# Fitting an antibody to a DUF3499 family protein

An arginine in a loop of the target, a DUF3499 family protein from Acidimicrobiales, meets both chains of the antibody Fv studied here. All structures and binding outcomes below are computed, so experiments might disagree.

Target sequence: MRRSCARPGCGEPAVVTLSYDYRAATVWLEPLAPEAHPMTHDLCERHAARTAPPRGWQLVMGSATPARPEPLLAS

Starting antibody: VH: QVQLVQSGAEVKKPGASVKVSCKASGYTFTDYFINWVRQATGQGLEWMGWMNPKNGFTGYAQKFQGRVTMTRNTSISTAYMELSSLRSEDTAVYYCAREKPFPDLDDDDDEEVWGQGTTVTVSS VL: QSVLTQPPSVSAAPGQKVTISCSGSSSIIRNNNVYWYQQLPGTAPKLLIYSNDDRPSGIPDRFSGSKSGTSATLGITGLQTGDEADYYCGTNDTSSGNPYVFGGGTKLTVL

Structure prediction before any mutation:
Amino acid sequence: MRRSCARPGCGEPAVVTLSYDYRAATVWLEPLAPEAHPMTHDLCERHAARTAPPRGWQLVMGSATPARPEPLLAS
Amino acid sequence: QVQLVQSGAEVKKPGASVKVSCKASGYTFTDYFINWVRQATGQGLEWMGWMNPKNGFTGYAQKFQGRVTMTRNTSISTAYMELSSLRSEDTAVYYCAREKPFPDLDDDDDEEVWGQGTTVTVSS
Amino acid sequence: QSVLTQPPSVSAAPGQKVTISCSGSSSIIRNNNVYWYQQLPGTAPKLLIYSNDDRPSGIPDRFSGSKSGTSATLGITGLQTGDEADYYCGTNDTSSGNPYVFGGGTKLTVL
Repeated sequence: MRRSCARPGCGEPAVVTLSYDYRAATVWLEPLAPEAHPMTHDLCERHAARTAPPRGWQLVMGSATPARPEPLLAS
Repeated sequence: QVQLVQSGAEVKKPGASVKVSCKASGYTFTDYFINWVRQATGQGLEWMGWMNPKNGFTGYAQKFQGRVTMTRNTSISTAYMELSSLRSEDTAVYYCAREKPFPDLDDDDDEEVWGQGTTVTVSS
Repeated sequence: QSVLTQPPSVSAAPGQKVTISCSGSSSIIRNNNVYWYQQLPGTAPKLLIYSNDDRPSGIPDRFSGSKSGTSATLGITGLQTGDEADYYCGTNDTSSGNPYVFGGGTKLTVL
């Protein structure tokens, strides 16, 4: 029943659901939704952390969304 | 070959409007956002906004709200940026740029392409 | 309002390495991906680095990006005279209602 990261070639377990809305100019990263949805994308922690919204868009994280990783020098 | 070709230089008086065109070729115009960026002589880059050619939705930098309108004509694969109530500080080179796809989940080549720039001079 | 700060200029000899910094608030740099652009004299900008450290196809690996805390860094090794250009960082600035902002730019001189 485990869902995998949507990135082609990635086999890691999904932990985040990515959704977006062009009218709101917003990308959401939220804890993995209970069910997969064709209009959303399931991501592993690494690919969720590297999500880049379109320029001028807002990126919104849910309360359980994985924290953005510290810069490489800090981790 | 992806290409953005912009309209020619413009000279305007304060208070006028300017409309810059950006004709796209070599790709499916409606699949990629167009951004507009300007650069005053000897100065840095300034982002103005995005426009989604598929549906015409836009998002403008707060500085330009109320003065800028970004539109398109999908039948000729052309984006437009119109700036009204021109002032001397609007003198700049105006660029259109095709943004990389979003969401970028494929390993396809991501390519951001810029137009050649359009010089707009506002002089009193 | 938060502004991205770059040194106005840097210089080095051919073959050397330089770094160009892009400083901002921790919330902007930590929470957003950083992009780097090269602008050769008289030309449009060109994307060098996206998503902090990724290179578009055709950009040589002597260009690199990183970020830490309040700052992002563009690294250029094996400097060539053709690298003489202005370099800009950019990122989303969520604290100001979703605008995109550029740094002030850095002129690289290769001596």

Antibody residues carry HC (heavy chain) or LC (light chain) and are numbered sequentially along each chain; unprefixed residues are the target's. That arginine, Arg55, forms salt bridges with HC Glu99 and HC Glu112. Each design is compared with the parent sequence, the best so far, and its edits carry forward only if predicted binding improves.

## HC Phe57Ile and HC Asp106Ser

Are HC Phe57Ile and HC Asp106Ser together favourable or unfavourable for binding?

Prediction: Favourable, and both carry forward. In CDR-H2, isoleucine keeps the phenylalanine's contact with Tyr22 but gives up Arg23. In CDR-H3, serine only grazes the target, as aspartate does. These contacts do not explain the gain, and neither edit can be credited alone.

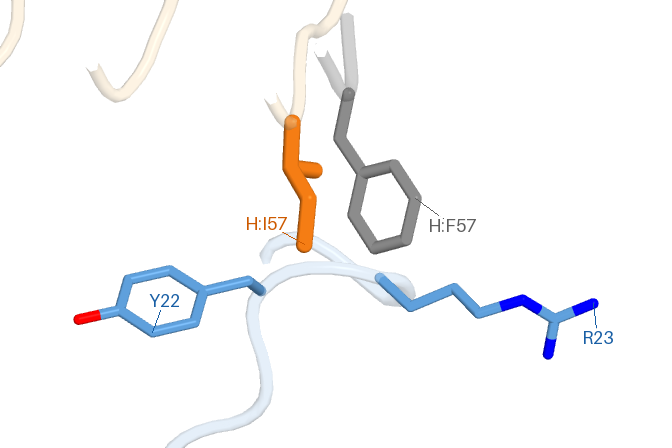
HC Phe57Ile beside Tyr22 and Arg23, with the old side chain gray, the new one orange and target residues blue. The close-ups each come from a single predicted structure, whose polar contacts are dashed; a bond that most other predictions lack is treated as absent in the text.

## HC Asn52Phe

Would one expect HC Asn52Phe to bind less well than the parent sequence?

Prediction: No, far better binding is expected, and the edit is kept. The CDR-H2 asparagine hardly reaches Tyr22, whereas phenylalanine rests against it. HC Trp50 also gains contact with Tyr22, and the HC Phe102 backbone hydrogen-bonds to it. Enclosing this ring in nonpolar surface probably drives the gain.

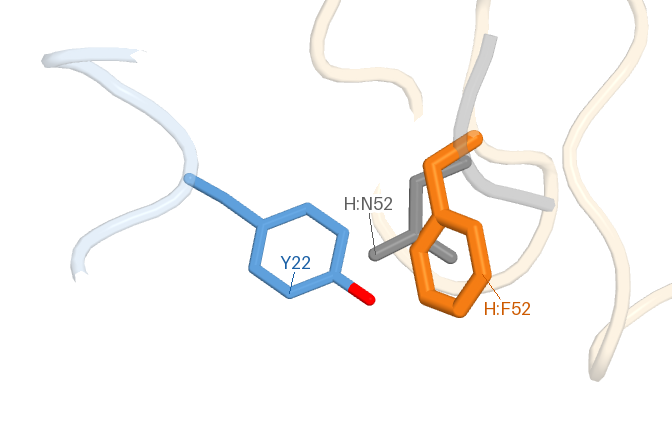
HC Asn52Phe beside Tyr22.

## LC Tyr100Phe

How would you characterise the effect of LC Tyr100Phe?

Prediction: Neutral, so the parent sequence stands. Either CDR-L3 ring lies against Arg55, suggesting that the hydroxyl adds little.

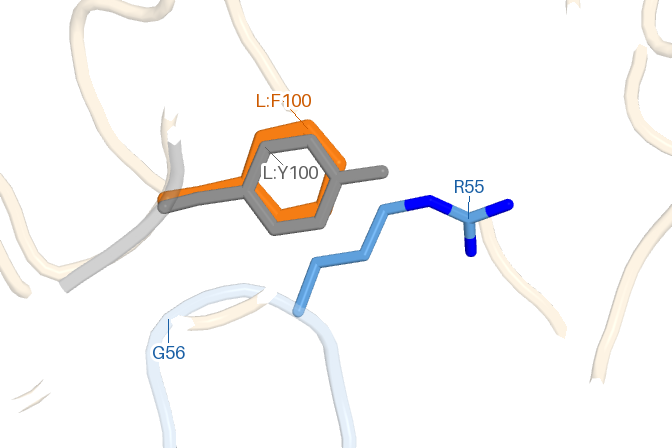
LC Tyr100Phe with Arg55 and Gly56.

## HC Trp50Met

Is there any binding benefit from HC Trp50Met?

Prediction: None; it is a liability. The CDR-H2 tryptophan spans Tyr22 and Trp57, while methionine merely brushes Arg55 and Trp57. A flexible chain apparently cannot replace the broad ring, despite new light-chain contacts elsewhere.

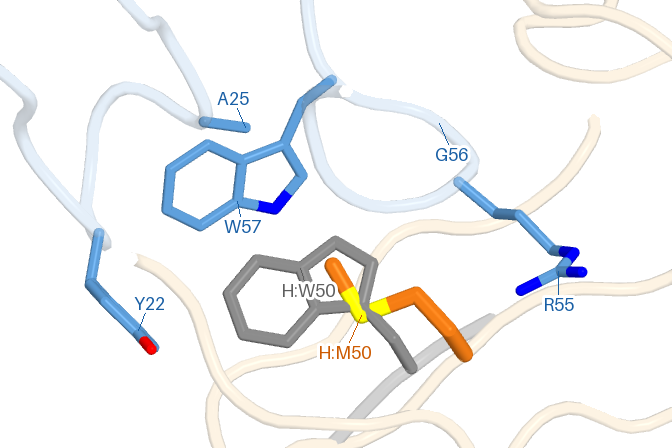
HC Trp50Met with Tyr22, Arg55 and Trp57.

## LC Ser51Phe

Does LC Ser51Phe make the antibody less sticky toward the target?

Prediction: No, about equally sticky. In CDR-L2, serine scarcely meets Ala52, while phenylalanine presses against Arg50 and Ala52. The added contact brings no evident advantage, and serine stays.

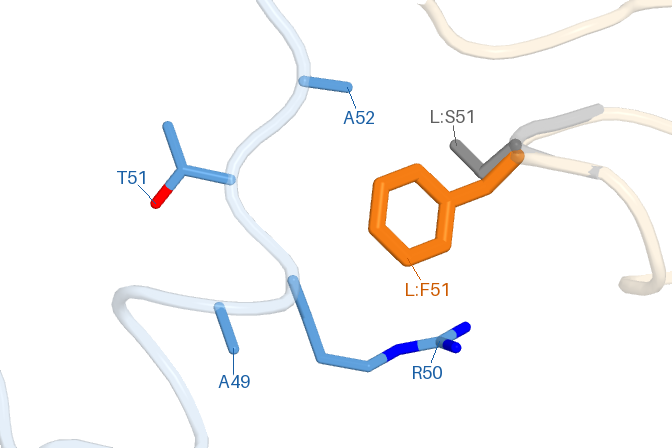
LC Ser51Phe beside Ala49 through Ala52.

## HC Phe33Ser

Is HC Phe33Ser favourable or unfavourable for binding?

Prediction: Strongly unfavourable. The CDR-H1 phenylalanine nestles among Tyr22, Pro54 and Trp57; serine only skims Tyr22. HC Ile57's packing and HC Phe102's hydrogen bond with Tyr22 also disappear. Removing the ring probably leaves a gap in a hydrophobic cluster, which new polar contacts from the light chain cannot offset.

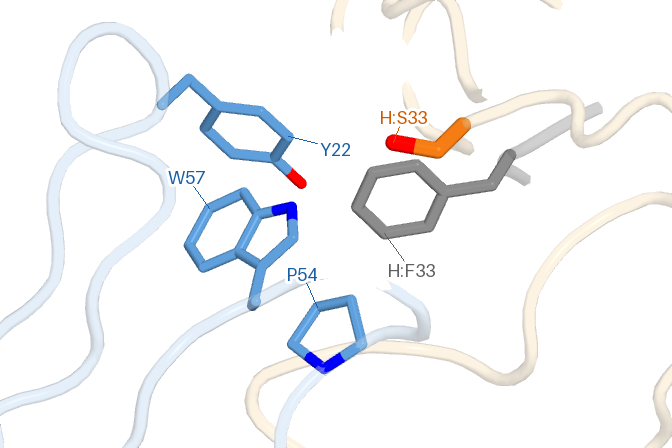
HC Phe33Ser with Tyr22, Pro54 and Trp57.

## HC Ile57Thr

Would one anticipate weaker binding with HC Ile57Thr?

Prediction: Yes, weaker binding is anticipated. In the current parent sequence, isoleucine reaches both Tyr22 and Arg23, while threonine keeps only Tyr22. Smaller and more polar, it likely covers this helical patch less well.

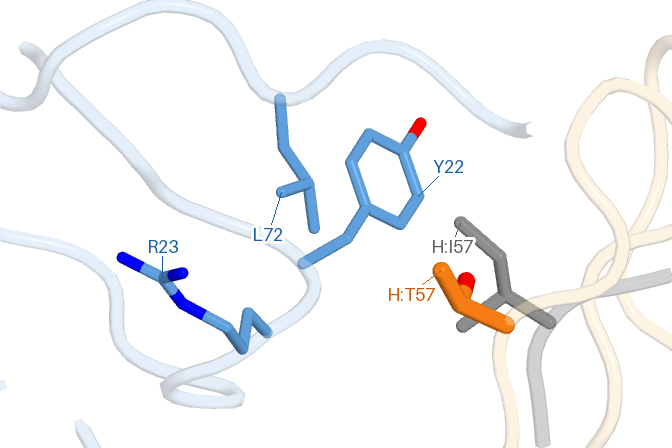
HC Ile57Thr with Tyr22, Arg23 and Leu72.

## HC Pro103Asn with LC Arg30Gly, LC Asn33Phe and LC Tyr100Phe

What is the combined effect of these four edits?

Prediction: Neutral, and none is kept. LC Phe33 in CDR-L1 covers Arg50 through Ala52, where asparagine makes only glancing contact. In CDR-H3, HC Asn103 hydrogen-bonds to Tyr20 but loses proline's contact with His41. LC position 30 stays clear of the target, and LC position 100 still meets Arg55. Some Tyr22 contacts vanish elsewhere, so gains and losses may cancel.

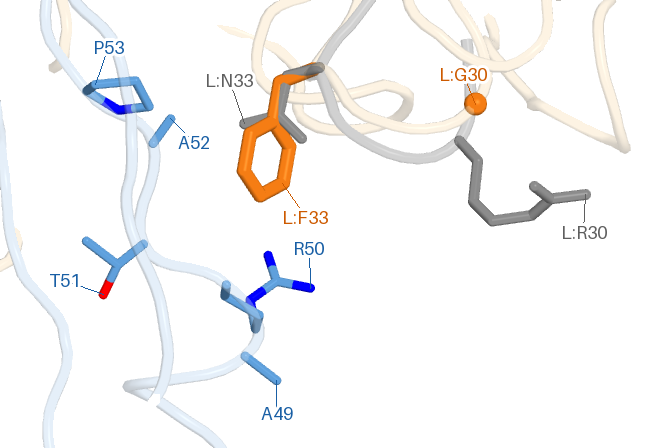
LC Asn33Phe and LC Arg30Gly, with Ala49 through Pro53.

## HC Phe52Met with LC Asn33Phe, LC Thr94Ile and LC Pro99His

Does this combination bring any binding benefit?

Prediction: Yes, a predicted benefit, and all four edits carry forward. LC Phe33 lies along Arg50 through Pro53, and HC Met52 preserves contact with Tyr22. In CDR-L3, LC Ile94 loses threonine's contact with Gln58, and LC His99 touches Gly56 less than proline does. The new ring is a plausible contributor, but no design isolates it.

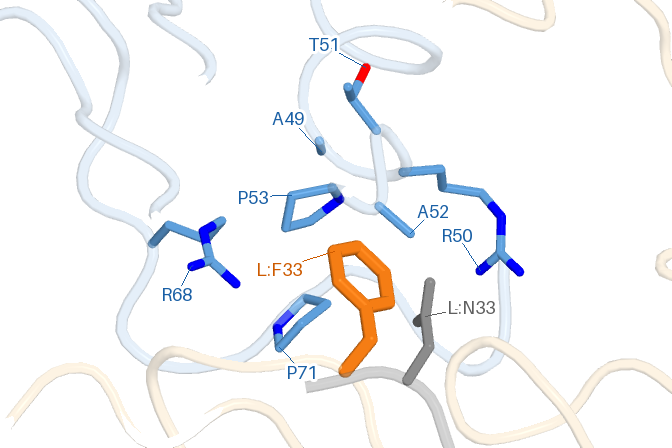
LC Asn33Phe with Ala49 through Pro53, Arg68 and Pro71.

## HC Leu105Ile with LC Phe33Gly, LC Asp54Glu and LC Asn98Pro

With these edits, does the antibody become less sticky?

Prediction: Yes, less sticky. LC Gly33 forfeits the ring's packing along Arg50 through Pro53. In CDR-H3, HC Ile105 keeps His41 but loses Arg7, and Tyr22 contacts thin out elsewhere. LC Glu54 retains the Arg50 salt bridge, while LC Pro98 settles against Ala25. Lost packing is a likely cause, though the blame cannot be apportioned.

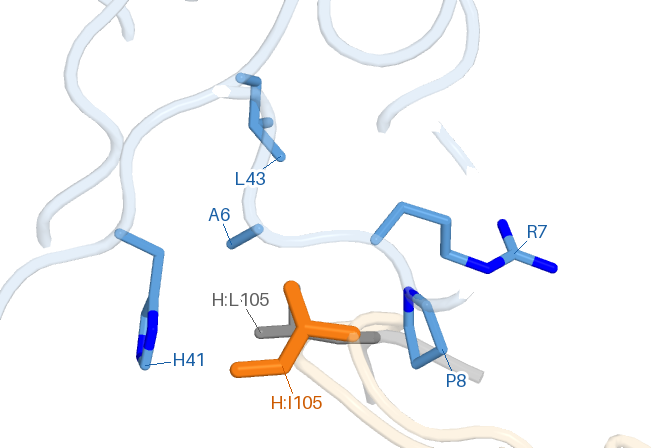
HC Leu105Ile with Arg7, His41 and neighbouring target residues.

## HC Phe33Met and HC Asp104Arg

Is pairing HC Phe33Met with HC Asp104Arg favourable or unfavourable?

Prediction: Unfavourable. Methionine still reaches Tyr22, Pro54 and Trp57, but lacks a flat aromatic face. In CDR-H3, arginine replaces an aspartate at the fringe of Arg7, bringing two positive charges close, and HC Ser106 loses its backbone hydrogen bond to Arg7. Poorer fit, repulsion or both could be responsible.

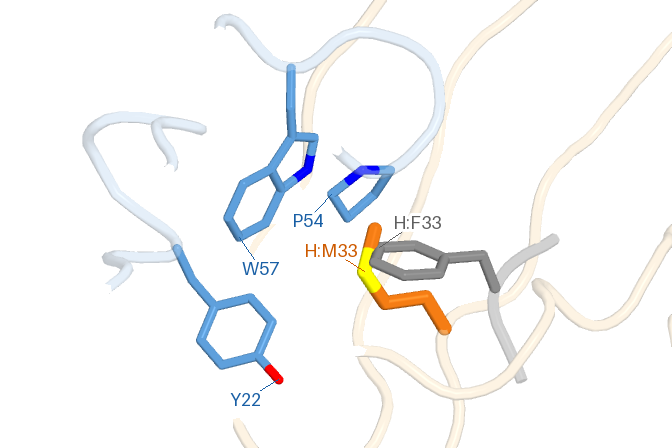
HC Phe33Met with Tyr22, Pro54 and Trp57.

## HC Leu105Ile and LC Asn52Asp

Would one expect this pair to bind less well than the parent sequence?

Prediction: No, comparable binding is expected. HC Ile105 trades Arg7 for Ala6 and keeps His41, while LC position 52 makes no lasting contact either way. The same Tyr22 contacts disappear as in the earlier design containing HC Leu105Ile, which suggests that its light-chain edits account for that decline.

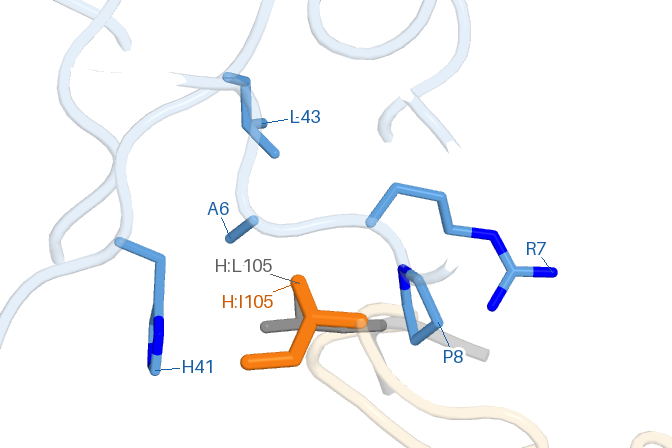
HC Leu105Ile with Ala6, Arg7 and His41.

## HC Asn55Tyr

How would you describe the effect of HC Asn55Tyr on binding?

Prediction: Neutral. Where the CDR-H2 asparagine just brushes Tyr22, tyrosine leans on Tyr22 and Leu72 and adds a backbone hydrogen bond to Ser75. The contacts do not explain why no benefit follows.

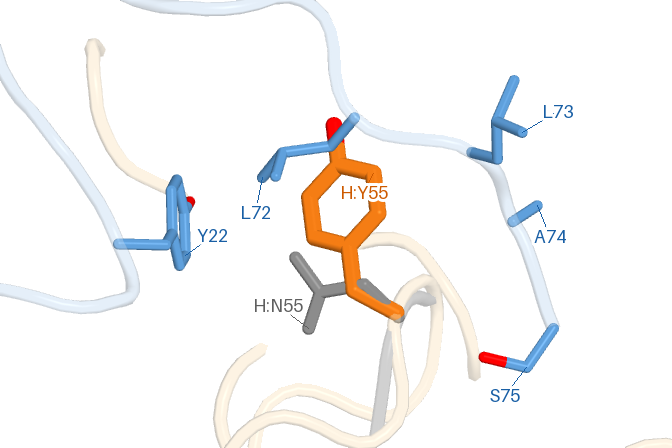
HC Asn55Tyr with Tyr22 and Leu72 through Ser75.

## LC Arg30Glu and LC Asp53Glu

Is anything gained from LC Arg30Glu with LC Asp53Glu?

Prediction: No benefit, no harm. LC Glu30 gives up faint contacts with Arg68, Pro69 and Pro71, and LC Glu53 in CDR-L2 loses the salt bridge to Arg50. That bridge seems dispensable, perhaps because LC Asp54 also pairs with Arg50.

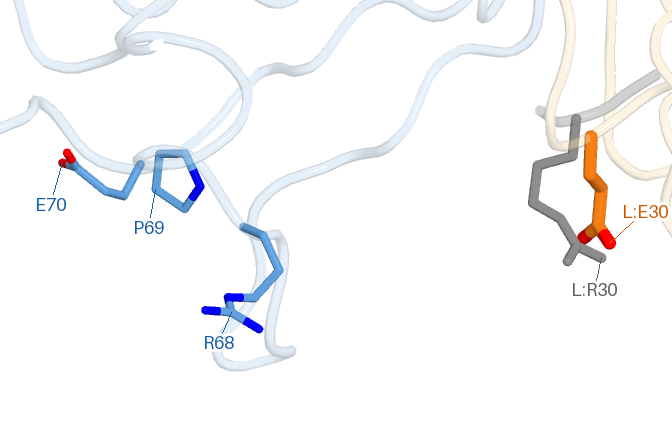
LC Arg30Glu with Arg68, Pro69 and Glu70.

## LC Asn31Thr

Does LC Asn31Thr leave the antibody less sticky?

Prediction: No, about as sticky as before. This CDR-L1 position loses its backbone hydrogen bond to Arg68. Such a bond may be worth little when water can take its place.

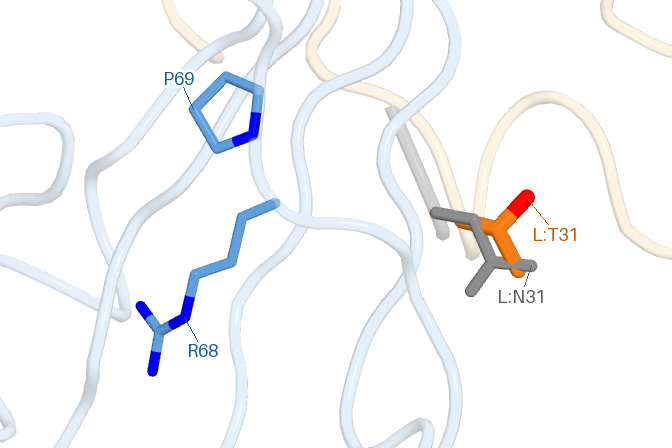
LC Asn31Thr with Arg68 and Pro69.

## HC Met52Val, HC Leu105Val and HC Ser106Gly with LC Arg30Thr

Taken together, are these edits favourable or unfavourable?

Prediction: Unfavourable. HC Val52 still meets Tyr22, but HC Trp50's packing and HC Phe102's hydrogen bond there are lost. HC positions 105 and 106 both surrender backbone hydrogen bonds to Arg7, and LC Thr30 loses only marginal contacts. Shorter side chains and a flexible glycine may loosen both heavy-chain loops, but no single cause is established.

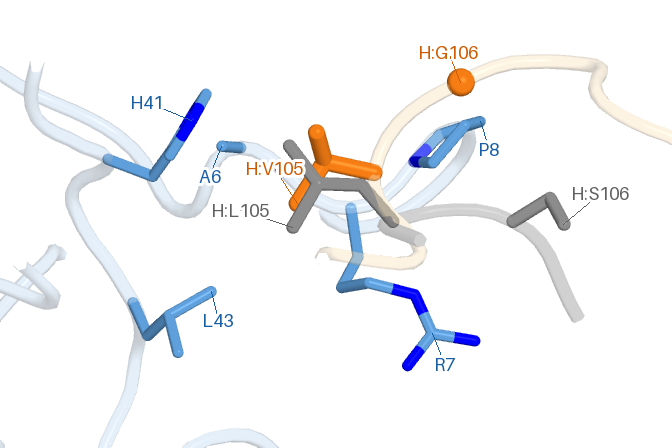
HC Leu105Val and HC Ser106Gly with Ala6 through Pro8 and His41.

## HC Asp104Asn

Would one anticipate weaker binding from HC Asp104Asn?

Prediction: No, comparable binding is anticipated, and the parent sequence stands. Aspartate hardly touches Arg7, while asparagine hydrogen-bonds to it through the backbone. A negative charge here appears unnecessary.

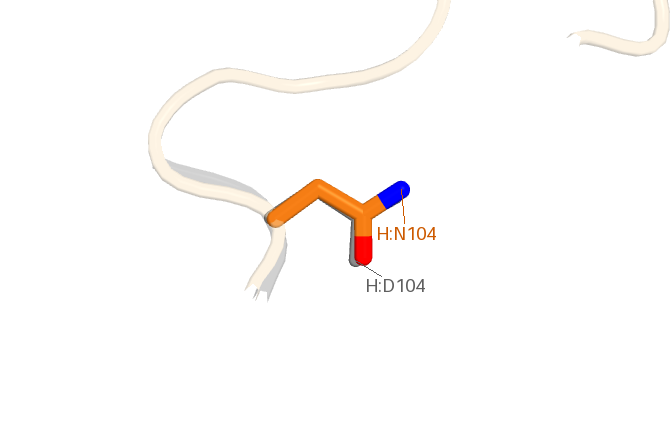
HC Asp104Asn, with no target residue close enough to be drawn.

## The best design and what the target wants

The best design is the one introducing HC Phe52Met, LC Asn33Phe, LC Thr94Ile and LC Pro99His. It also inherits HC Phe57Ile and HC Asp106Ser. It is predicted to bind far better than the start, with a confidently modelled interface.

Final sequence: VH: QVQLVQSGAEVKKPGASVKVSCKASGYTFTDYFINWVRQATGQGLEWMGWMMPKNGITGYAQKFQGRVTMTRNTSISTAYMELSSLRSEDTAVYYCAREKPFPDLSDDDDEEVWGQGTTVTVSS VL: QSVLTQPPSVSAAPGQKVTISCSGSSSIIRNNFVYWYQQLPGTAPKLLIYSNDDRPSGIPDRFSGSKSGTSATLGITGLQTGDEADYYCGTNDISSGNHYVFGGGTKLTVL

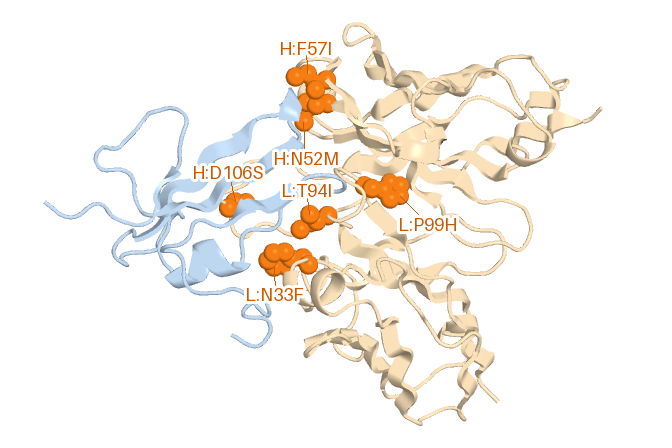
The final complex, with the target pale blue, the antibody pale orange and side chains that differ from the start as orange spheres.

Above all, the predictions favour nonpolar cover for Tyr22, Pro54 and Trp57: aromatic rings at HC Phe33 and HC Trp50, phenylalanine or methionine at HC position 52, and isoleucine over threonine at HC position 57. LC Phe33 along Arg50 through Pro53 also appears useful, though the evidence comes only from combined edits.

HC Glu99 and HC Glu112 supply negative charge to Arg55, HC Asp107 pairs with Arg7, and HC Phe102 covers Leu18, Tyr20 and Val27. These positions are never varied, so their importance is inferred from contacts alone.

Extra bulk at LC position 51 or HC position 55 brings no predicted reward, and the polar contacts of LC positions 31 and 53 look optional. The predictions favour avoiding small or polar side chains around Tyr22, the loss of the rings beside Trp57 and, more tentatively, positive charge next to Arg7.